# Editing a minibinder against the DhaL domain of L-erythrulose 1-kinase

The target is the DhaL domain of L-erythrulose 1-kinase from Mycolicibacterium smegmatis.

Target sequence: RNIVAVLETFQQVCADNEAELGRIDAVAGDGDHGQGMSFGSRGAAQAARDAVDRNAGARTTLLLAGQAWADAAGGTSGALWGAALTSAGGVFSDTDGADEQAAVDAICAGIDAILRLGGAQPGDKTMVDAAVPFRDALVKAFDTQAGPAITSAARVAREAAEKTADITARRGRARVLGEKSVGTPDPGALSFAMLMKALGE

Starting binder: DLLGLTYSEIKEKFENDLEKVEKLYEEFKEYIEEGGADDEDYRTVYIYLFILLNYLKARKESEEKRR

Modelled complex:
Amino acid sequence: RNIVAVLETFQQVCADNEAELGRIDAVAGDGDHGQGMSFGSRGAAQAARDAVDRNAGARTTLLLAGQAWADAAGGTSGALWGAALTSAGGVFSDTDGADEQAAVDAICAGIDAILRLGGAQPGDKTMVDAAVPFRDALVKAFDTQAGPAITSAARVAREAAEKTADITARRGRARVLGEKSVGTPDPGALSFAMLMKALGE
Amino acid sequence: DLLGLTYSEIKEKFENDLEKVEKLYEEFKEYIEEGGADDEDYRTVYIYLFILLNYLKARKESEEKRR
């Protein structure tokens, strides 16, 4: 429920892993994924703090954080994280409290927005390769009451992110380098998994 | 046009015109869904419009509740 604490944790995880995500991204990309995640999460955390200082509720806080992530990170990846926060915010109310079901629904709404708006599918070597297995595992773990649902789903997401190393990139600059991307996980899938692990803690 | 603009630049242009944002969002959505170019700039603007539209709807709802 504490949106500011979650986003501050996201900011810290992105900062701690900025250089590593940049190195991974540089193999078949621009090398800026770590920086983009750091900019986006920092902007979102600040926007959330400002909103709570003005007594904004959960919905408004997430909408403002989503806008800040999209603006600070830039690019399609930053826009997708912003959209995920926006859609998660739509699940909450500014006046009513939220329960565990609402939290799961919000996470799923965010992932569903990434899928719908981004147009990528599992197998494309993108963040979706971690996000889809995470969402599916989360719902199953929550529905069966099998312990800490987010933590168990985060393990699934990390395993899926690591397996993206076997995928040949088919889009963007990585397409030109093709086989050079094999052996390196997708940085967007890794960063997603890192943030979901932190969310479960 | 809108391509290449930041989120803040798009918001500044249209934040007071919910109907225009709705129209632009639907136009970009149709273009992408009808097999428009798989252009990262178009998709980025599409996603920005989604974010802005949801924000403007929520703001409008809050203003109406205060009456």
């Amino acid at each position: 429920r504490n949106i500011v604490a979650v986003l501050e944790t996201f900011q810290q995880v992105c900062a701690d892993n900025e250089a590593e995500l940049g190195r991974i991204d540089a193999v078949a990309g621009d090398g800026d994924h770590g920086q983009g995640m750091s900019f986006g999460s920092r902007g979102a955390a600040q926007a959330a703090r400002d909103a709570v200082d003005r007594n904004a509720g959960a919905r408004t806080t997430l909408l403002l954080a989503g806008q800040a992530w999209a603006d600070a990170a830039g690019g399609t990846s930053g826009a997708l994280w912003g959209a995920a926060l926006t859609s998660a915010g739509g699940v909450f109310s500014d006046t009513d409290g939220a329960d565990e079901q609402a939290a799961v629904d919000a996470i799923c709404a965010g992932i569903d927005a990434i899928l719908r708006l981004g147009g990528a599918q599992p197998g494309d070597k993108t963040m979706v390769d971690a996000a889809v297995p995470f969402r599916d595992a989360l719902v199953k773990a929550f529905d069966t009451q099998a312990g800490p649902a987010i933590t168990s789903a985060a393990r699934v997401a990390r395993e899926a992110a690591e397996k993206t190393a076997d995928i040949t990139a088919r889009r963007g600059r990585a397409r030109v380098l093709g086989e050079k991307s094999v052996g390196t996980p997708d940085p967007g899938a890794l960063s997603f998994a890192m943030l979901m692990k932190a969310l479960g803690e | 046009d809108l391509l290449g603009l930041t989120y803040s630049e798009i918001k500044e242009k249209f934040e007071n015109d919910l109907e225009k944002v709705e129209k632009l969002y639907e136009e970009f959505k149709e273009y992408i869904e009808e097999g428009g170019a798989d252009d990262e700039d178009y998709r980025t603007v599409y996603i920005y419009l989604f974010i802005l539209l949801n924000y403007l709807k929520a703001r409008k709802e809050s203003e109406e509740k205060r009456r």

Every structure and outcome described here is a computed prediction rather than a measurement.

## Helix 3 and the residues behind it

Step 1 makes F50R, I51F, Y55L and A58E in binder helix 3, and the calculation strongly disfavors the set. Originally, F50 lies against target A83, T86 and L117, I51 against Q67, G82 and A83, and Y55 against Q67. The variant cannot be placed reliably, so its contacts are unknown. Charge on a largely nonpolar patch or crowding at 51 could be responsible. The starting binder remains the current lead.

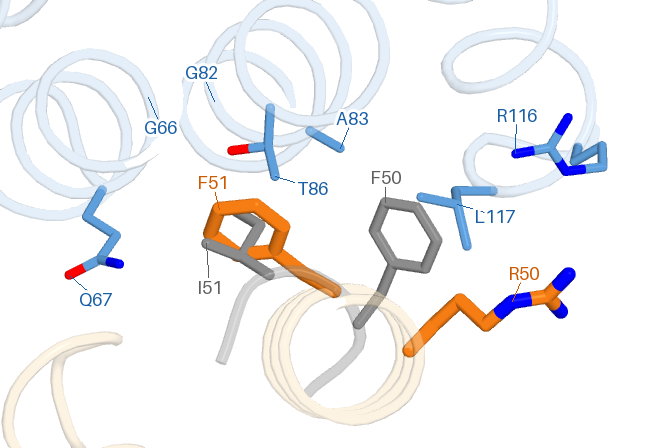
I51F and F50R near target Q67, A83 and L117, with old side chains gray, new ones orange and target residues blue. Throughout, dashed lines are the polar contacts of just the one model drawn; some don't hold up in repeat predictions, and the text doesn't count them.

Step 2, T44I with F50Y, is favored by the calculation and becomes the current lead. Position 44 trades a hydrogen bond to target T76 for packing against G75 and T76. Y50 keeps a ring on target A83 and L117 and adds a hydrogen bond to S87, plausibly suiting a nonpolar patch with a polar rim. Neither edit can take sole credit.

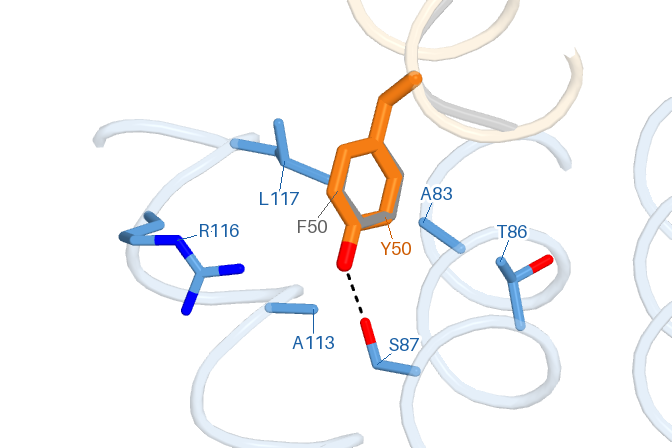
F50Y among target A83, S87 and L117.

Step 3 tries K23E in helix 2 and D41G in helix 3, and the calculation is indifferent, so both are dropped. Neither position holds a target contact before or after, although binder Y55 picks up target L64.

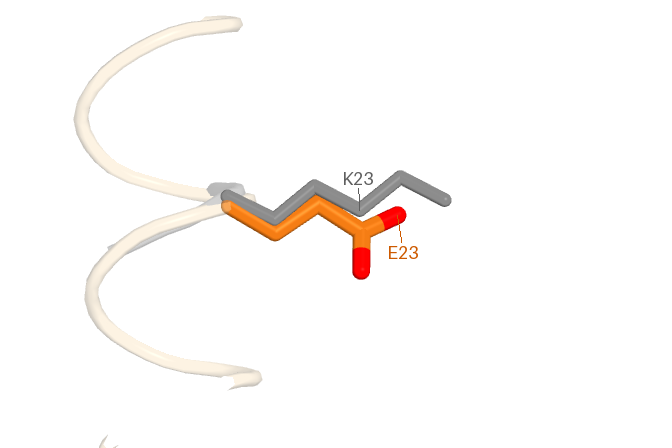
K23E, with no target residue near enough to draw.

## Around target Q67 and the binder's outer surface

In step 4, Y7H and Y55L are strongly disfavored and discarded. Both tyrosines rest on target Q67, and Y7, in helix 1, hydrogen bonds to it. H7 bonds to target D71 instead, L55 shifts to target L64, and binder K11 also loses its bond to Q67. Disrupting this polar network is a likely cost, though the edits are not separated.

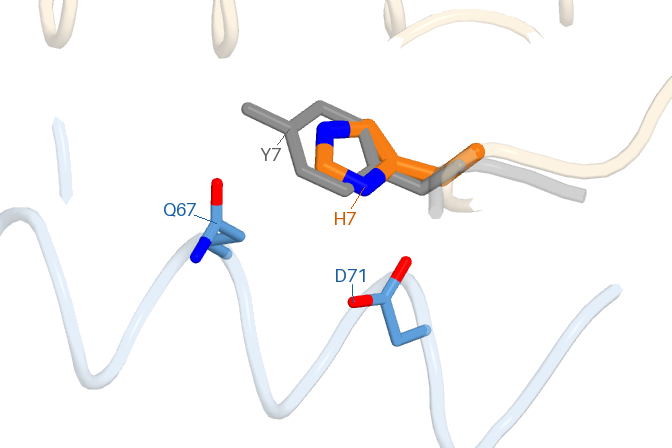
Y7H beside target Q67 and D71.

Step 5, E19D and E26N, makes no real difference to the calculation and is not kept. Old and new side chains at these helix 2 positions have no lasting contact with the target.

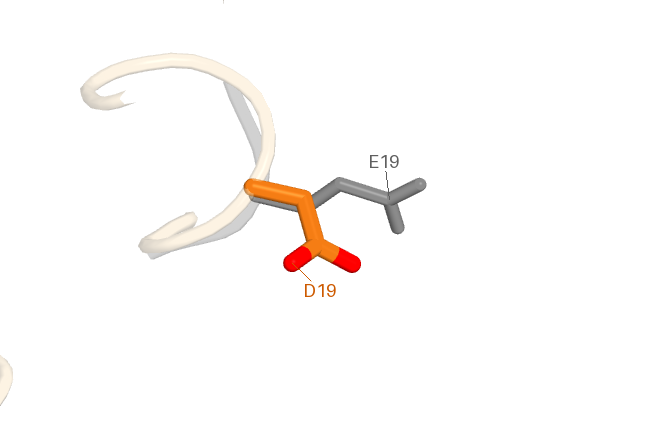
E19D, without any target residue in range.

Step 6 combines L3V, K13R, E30R and Y42A, which the calculation slightly favors, making this the current lead. The sites are spread over the opening loop and all three helices. None engages the target steadily, so contacts do not explain the small gain.

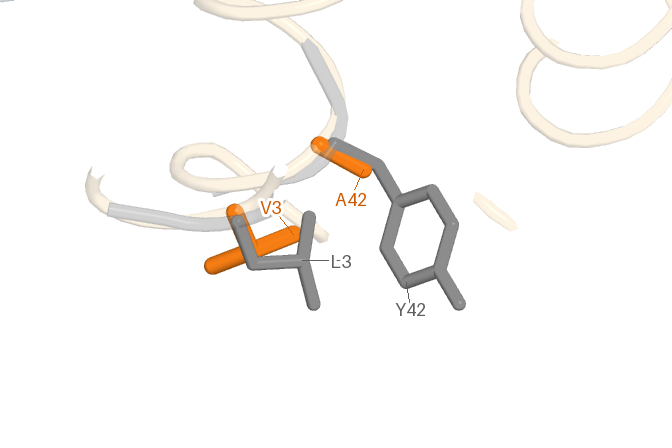
L3V and Y42A, with no target residue close by.

## The surface around target D71 and T76

Step 7 brings E40Y, D41A, Y48L and E61Q, with a neutral result that leaves the current lead in place. Position 40 loses its hydrogen bond to target T76, and L48 keeps target A79 but no longer reaches A70. The salt bridge from 61 to target R59 becomes a hydrogen bond. These contacts appear to have some slack.

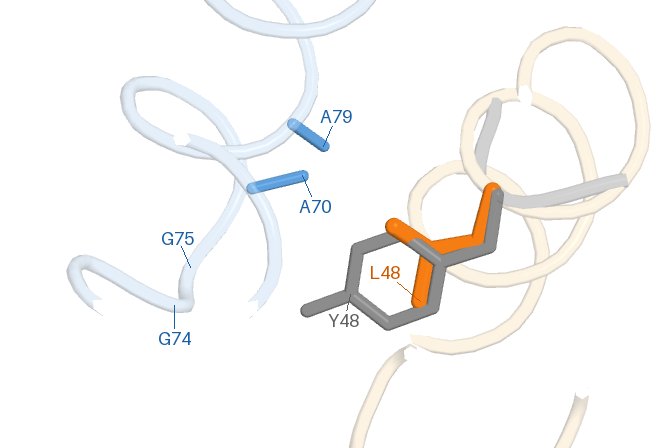
Y48L near target A70 and A79.

The calculation has no preference in step 8, E9Q and L18I, and neither is retained. Both are conservative edits, in helices 1 and 2, away from the contact surface.

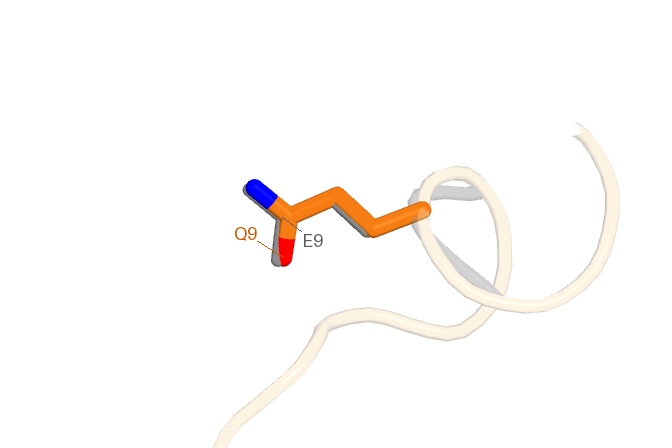
E9Q, with no target residue within drawing distance.

Step 9 introduces Y7T, I44Q, I51L and E61A, and is heavily disfavored and set aside. The short T7 bonds to target D71 but leaves Q67. L51, branched differently from isoleucine, gives up target Q67 and G82 while touching A83 and T86. Q44 packs much as before, A61 loses the bridge to target R59, and binder K11 again lets go of Q67. That shared feature with step 4 suggests Q67 matters.

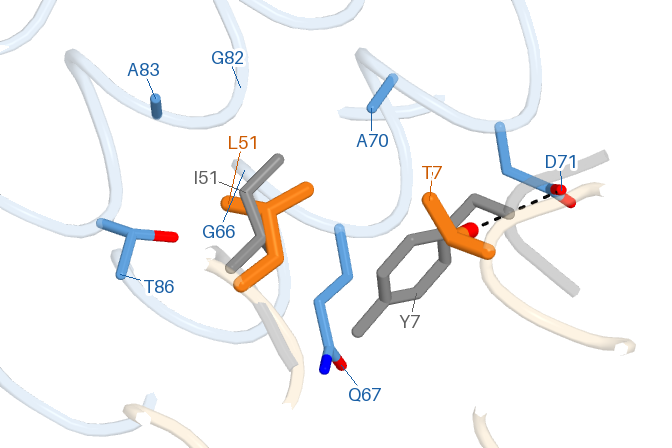
I51L and Y7T with target Q67, D71, G82 and A83.

Step 10 makes the reversions V3L and I44T, which come out level with the current lead and are not adopted. T44 regains its hydrogen bond to target T76 in place of packing, while position 3 stays off the target. Either branched side chain seems acceptable at 44.

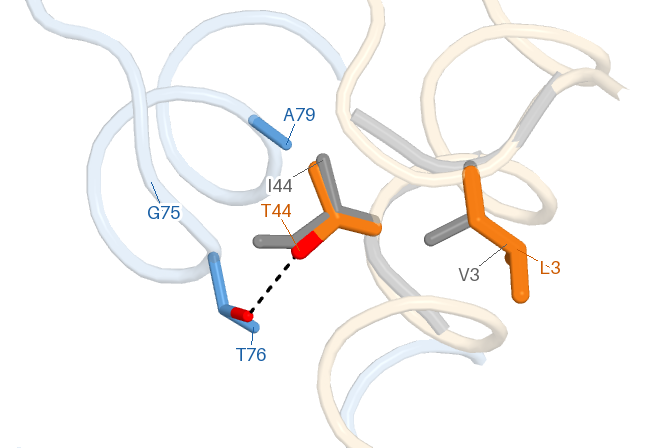
I44T and V3L, with target G75, T76 and A79.

## From target L117 across to R59

Step 11, S8R with R43T, is slightly disfavored by the calculation and dropped. R8 keeps the backbone hydrogen bond to target D71 and forms a salt bridge with it. T43 only grazes target L117, whereas the long arginine bonded to the backbone of L117 and G118. That loss may outweigh the new charge pair.

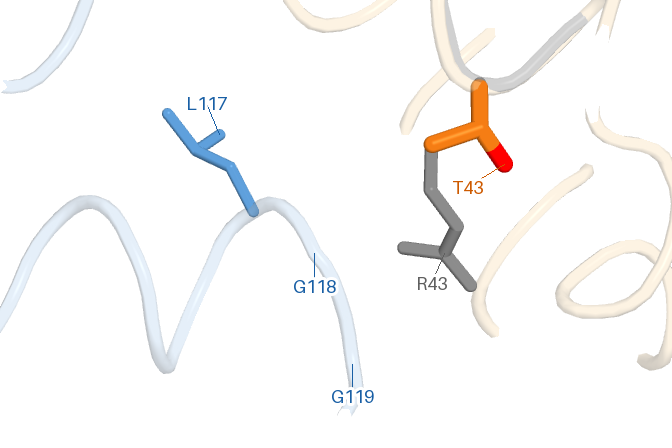
R43T beside target L117, G118 and G119.

R13K and Y50W, in step 12, are neither favored nor disfavored, so the current lead stands. W50 covers target A83, T86, S87 and L117 but lacks the hydrogen bonds that Y50 now makes to target S87 and R116. Broader packing may compensate. Position 13 remains outside the interface.

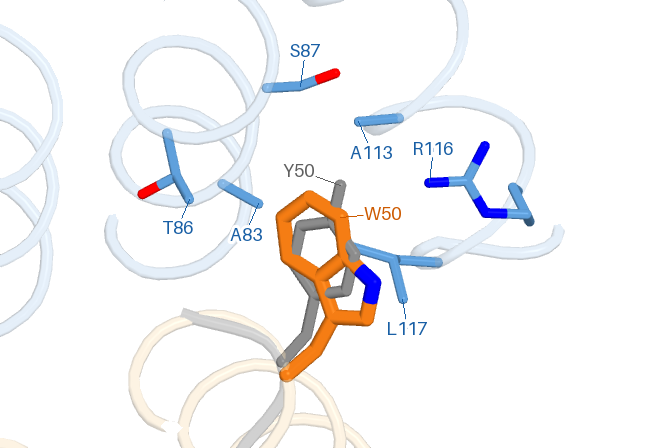
Y50W among target A83, T86, S87 and L117.

The calculation disfavors step 13, I44R and A58W, and neither edit is kept. W58 packs against target R59, T60 and L63 and bonds to T60, where alanine hardly reached the surface. R44 keeps target G75 but loses T76. A long, charged residue may fit poorly at 44, or the tryptophan may be too bulky; added contacts alone do not ensure a gain.

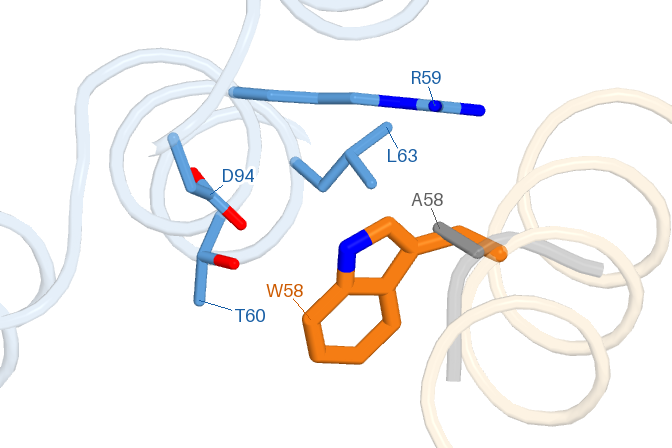
A58W next to target R59, T60 and L63.

Step 14 pairs K11Y with Y50F and ends in a tie, leaving the current lead unchanged. Y11 packs against target Q67 instead of hydrogen bonding to it. F50 stays on target A83 and L117 without the polar bonds, suggesting that the ring matters more than its hydroxyl.

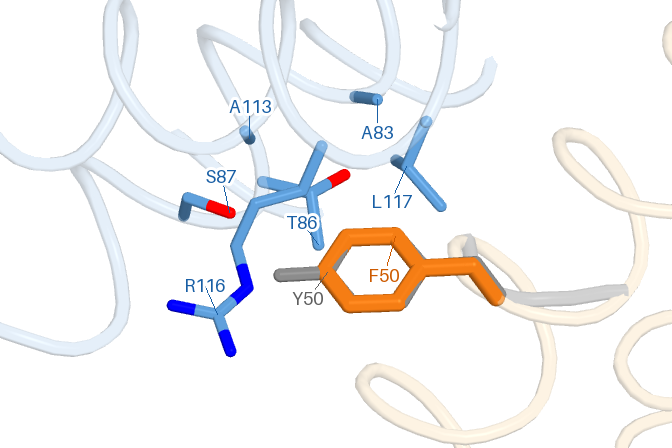
Y50F with target A83, S87, R116 and L117.

## The binder's periphery

Step 15, T6S and A42K, leaves the calculation essentially unmoved and is not carried forward. Either small hydroxyl residue at loop position 6 merely brushes target D71, and position 42 still finds no stable partner.

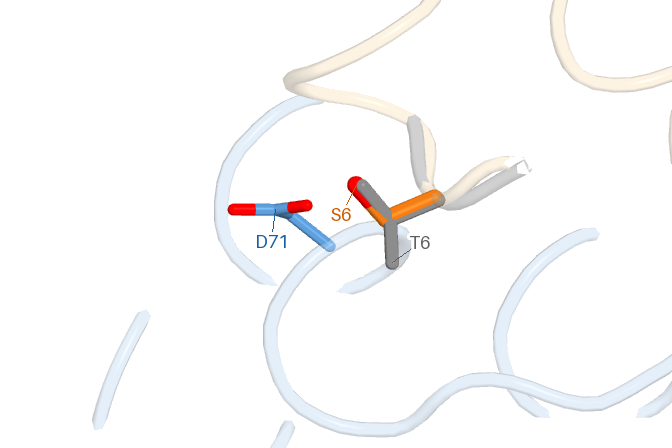
T6S near target D71.

Step 16 makes D1S and R66N, and the calculation favors the pair, which joins the current lead. Each removes a charge near a chain end, with no steady target contact before or after. Binder E40 gains packing on target T76, but it also does so in steps 13 to 15, so the contacts leave this gain unexplained.

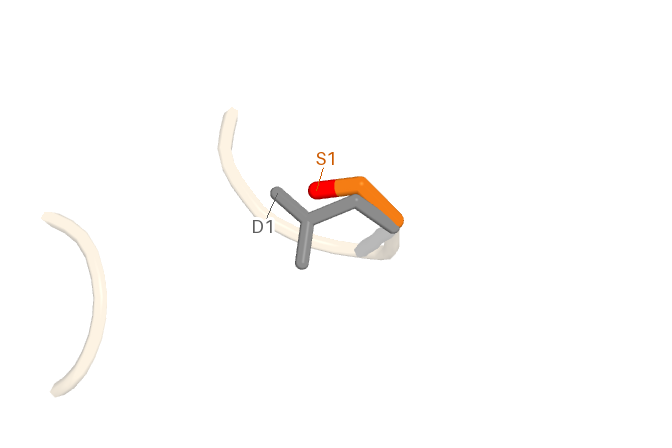
D1S, with no target residue near enough to appear.

## The central face of helix 3

Step 17 combines E40H, Y50L, N54L and Y55E, and is strongly disfavored and rejected. L50 retains only target L117, losing A83, S87 and R116. E55 hydrogen bonds to target Q67 but gives up the ring's packing on L64 and Q67. H40 loses the bond to target T76, while L54 still touches target T86. Since other aromatics are tolerated at 50, losing the rings at 50 and 55 is a plausible cause.

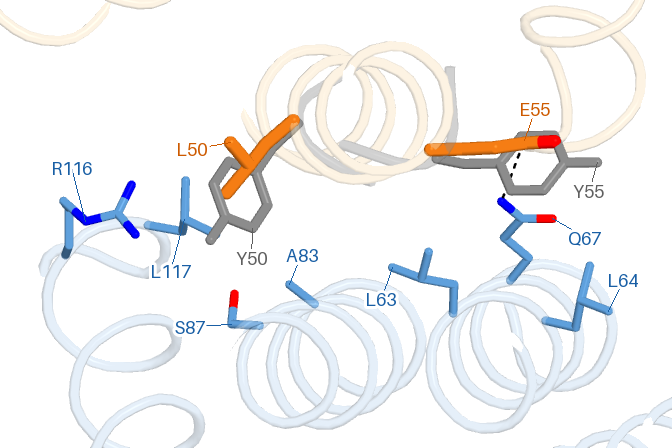
Y50L and Y55E with target L64, Q67, A83 and L117.

In step 18, S8H and I47Y are disfavored by the calculation and left out. H8 keeps the backbone bond to target D71 but loses serine's side-chain bond. Y47 still covers target A79, L80 and L117 and extends to G118, which binder R43 no longer packs against. The larger ring may crowd its neighbor, though either edit could be responsible.

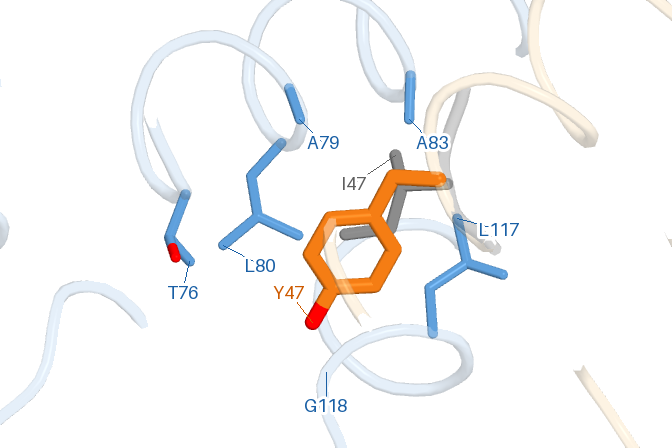
I47Y among target A79, L80, L117 and G118.

## The interface as a whole

The best design is the one from step 16, which the calculation strongly favors over the start. It carries D1S, L3V, K13R, E30R, Y42A, T44I, F50Y and R66N, and its interface is confidently predicted.

Final binder: SLVGLTYSEIKERFENDLEKVEKLYEEFKRYIEEGGADDEDARIVYIYLYILLNYLKARKESEEKNR

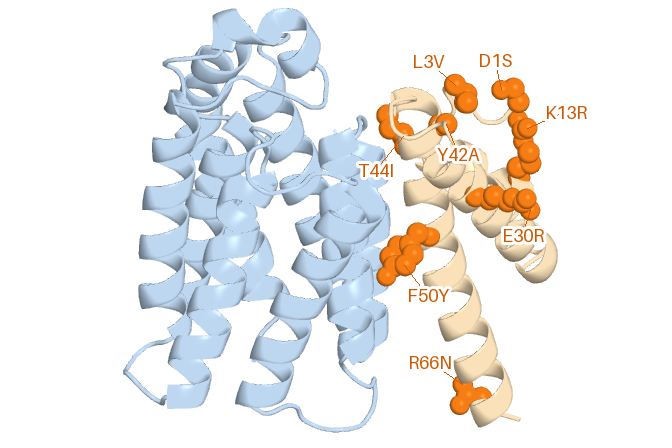
The final complex, with the target pale blue, the binder pale orange and side chains that differ from the start as orange spheres.

The predictions favor a nonpolar helix 3 face on the target's A79, L80, A83 and L117 patch, with isoleucines at binder 47 and 51 and an aromatic ring at 50. They also favor surrounding target Q67 with binder Y7, I51 and Y55. At the edges, the preferred design uses a small hydrogen-bonding S8 for target D71 and a long R43 for the target backbone at L117 and G118. Position 44 accepts isoleucine or threonine, and edits outside the interface can help for reasons the contacts do not reveal.

Because the edits come in groups, the cautions are inferences. The predictions argue against removing the tyrosines at 7 and 55, placing a nonaromatic residue at 50, reshaping 47 or 51, shortening 43, or putting a long polar side chain at 44.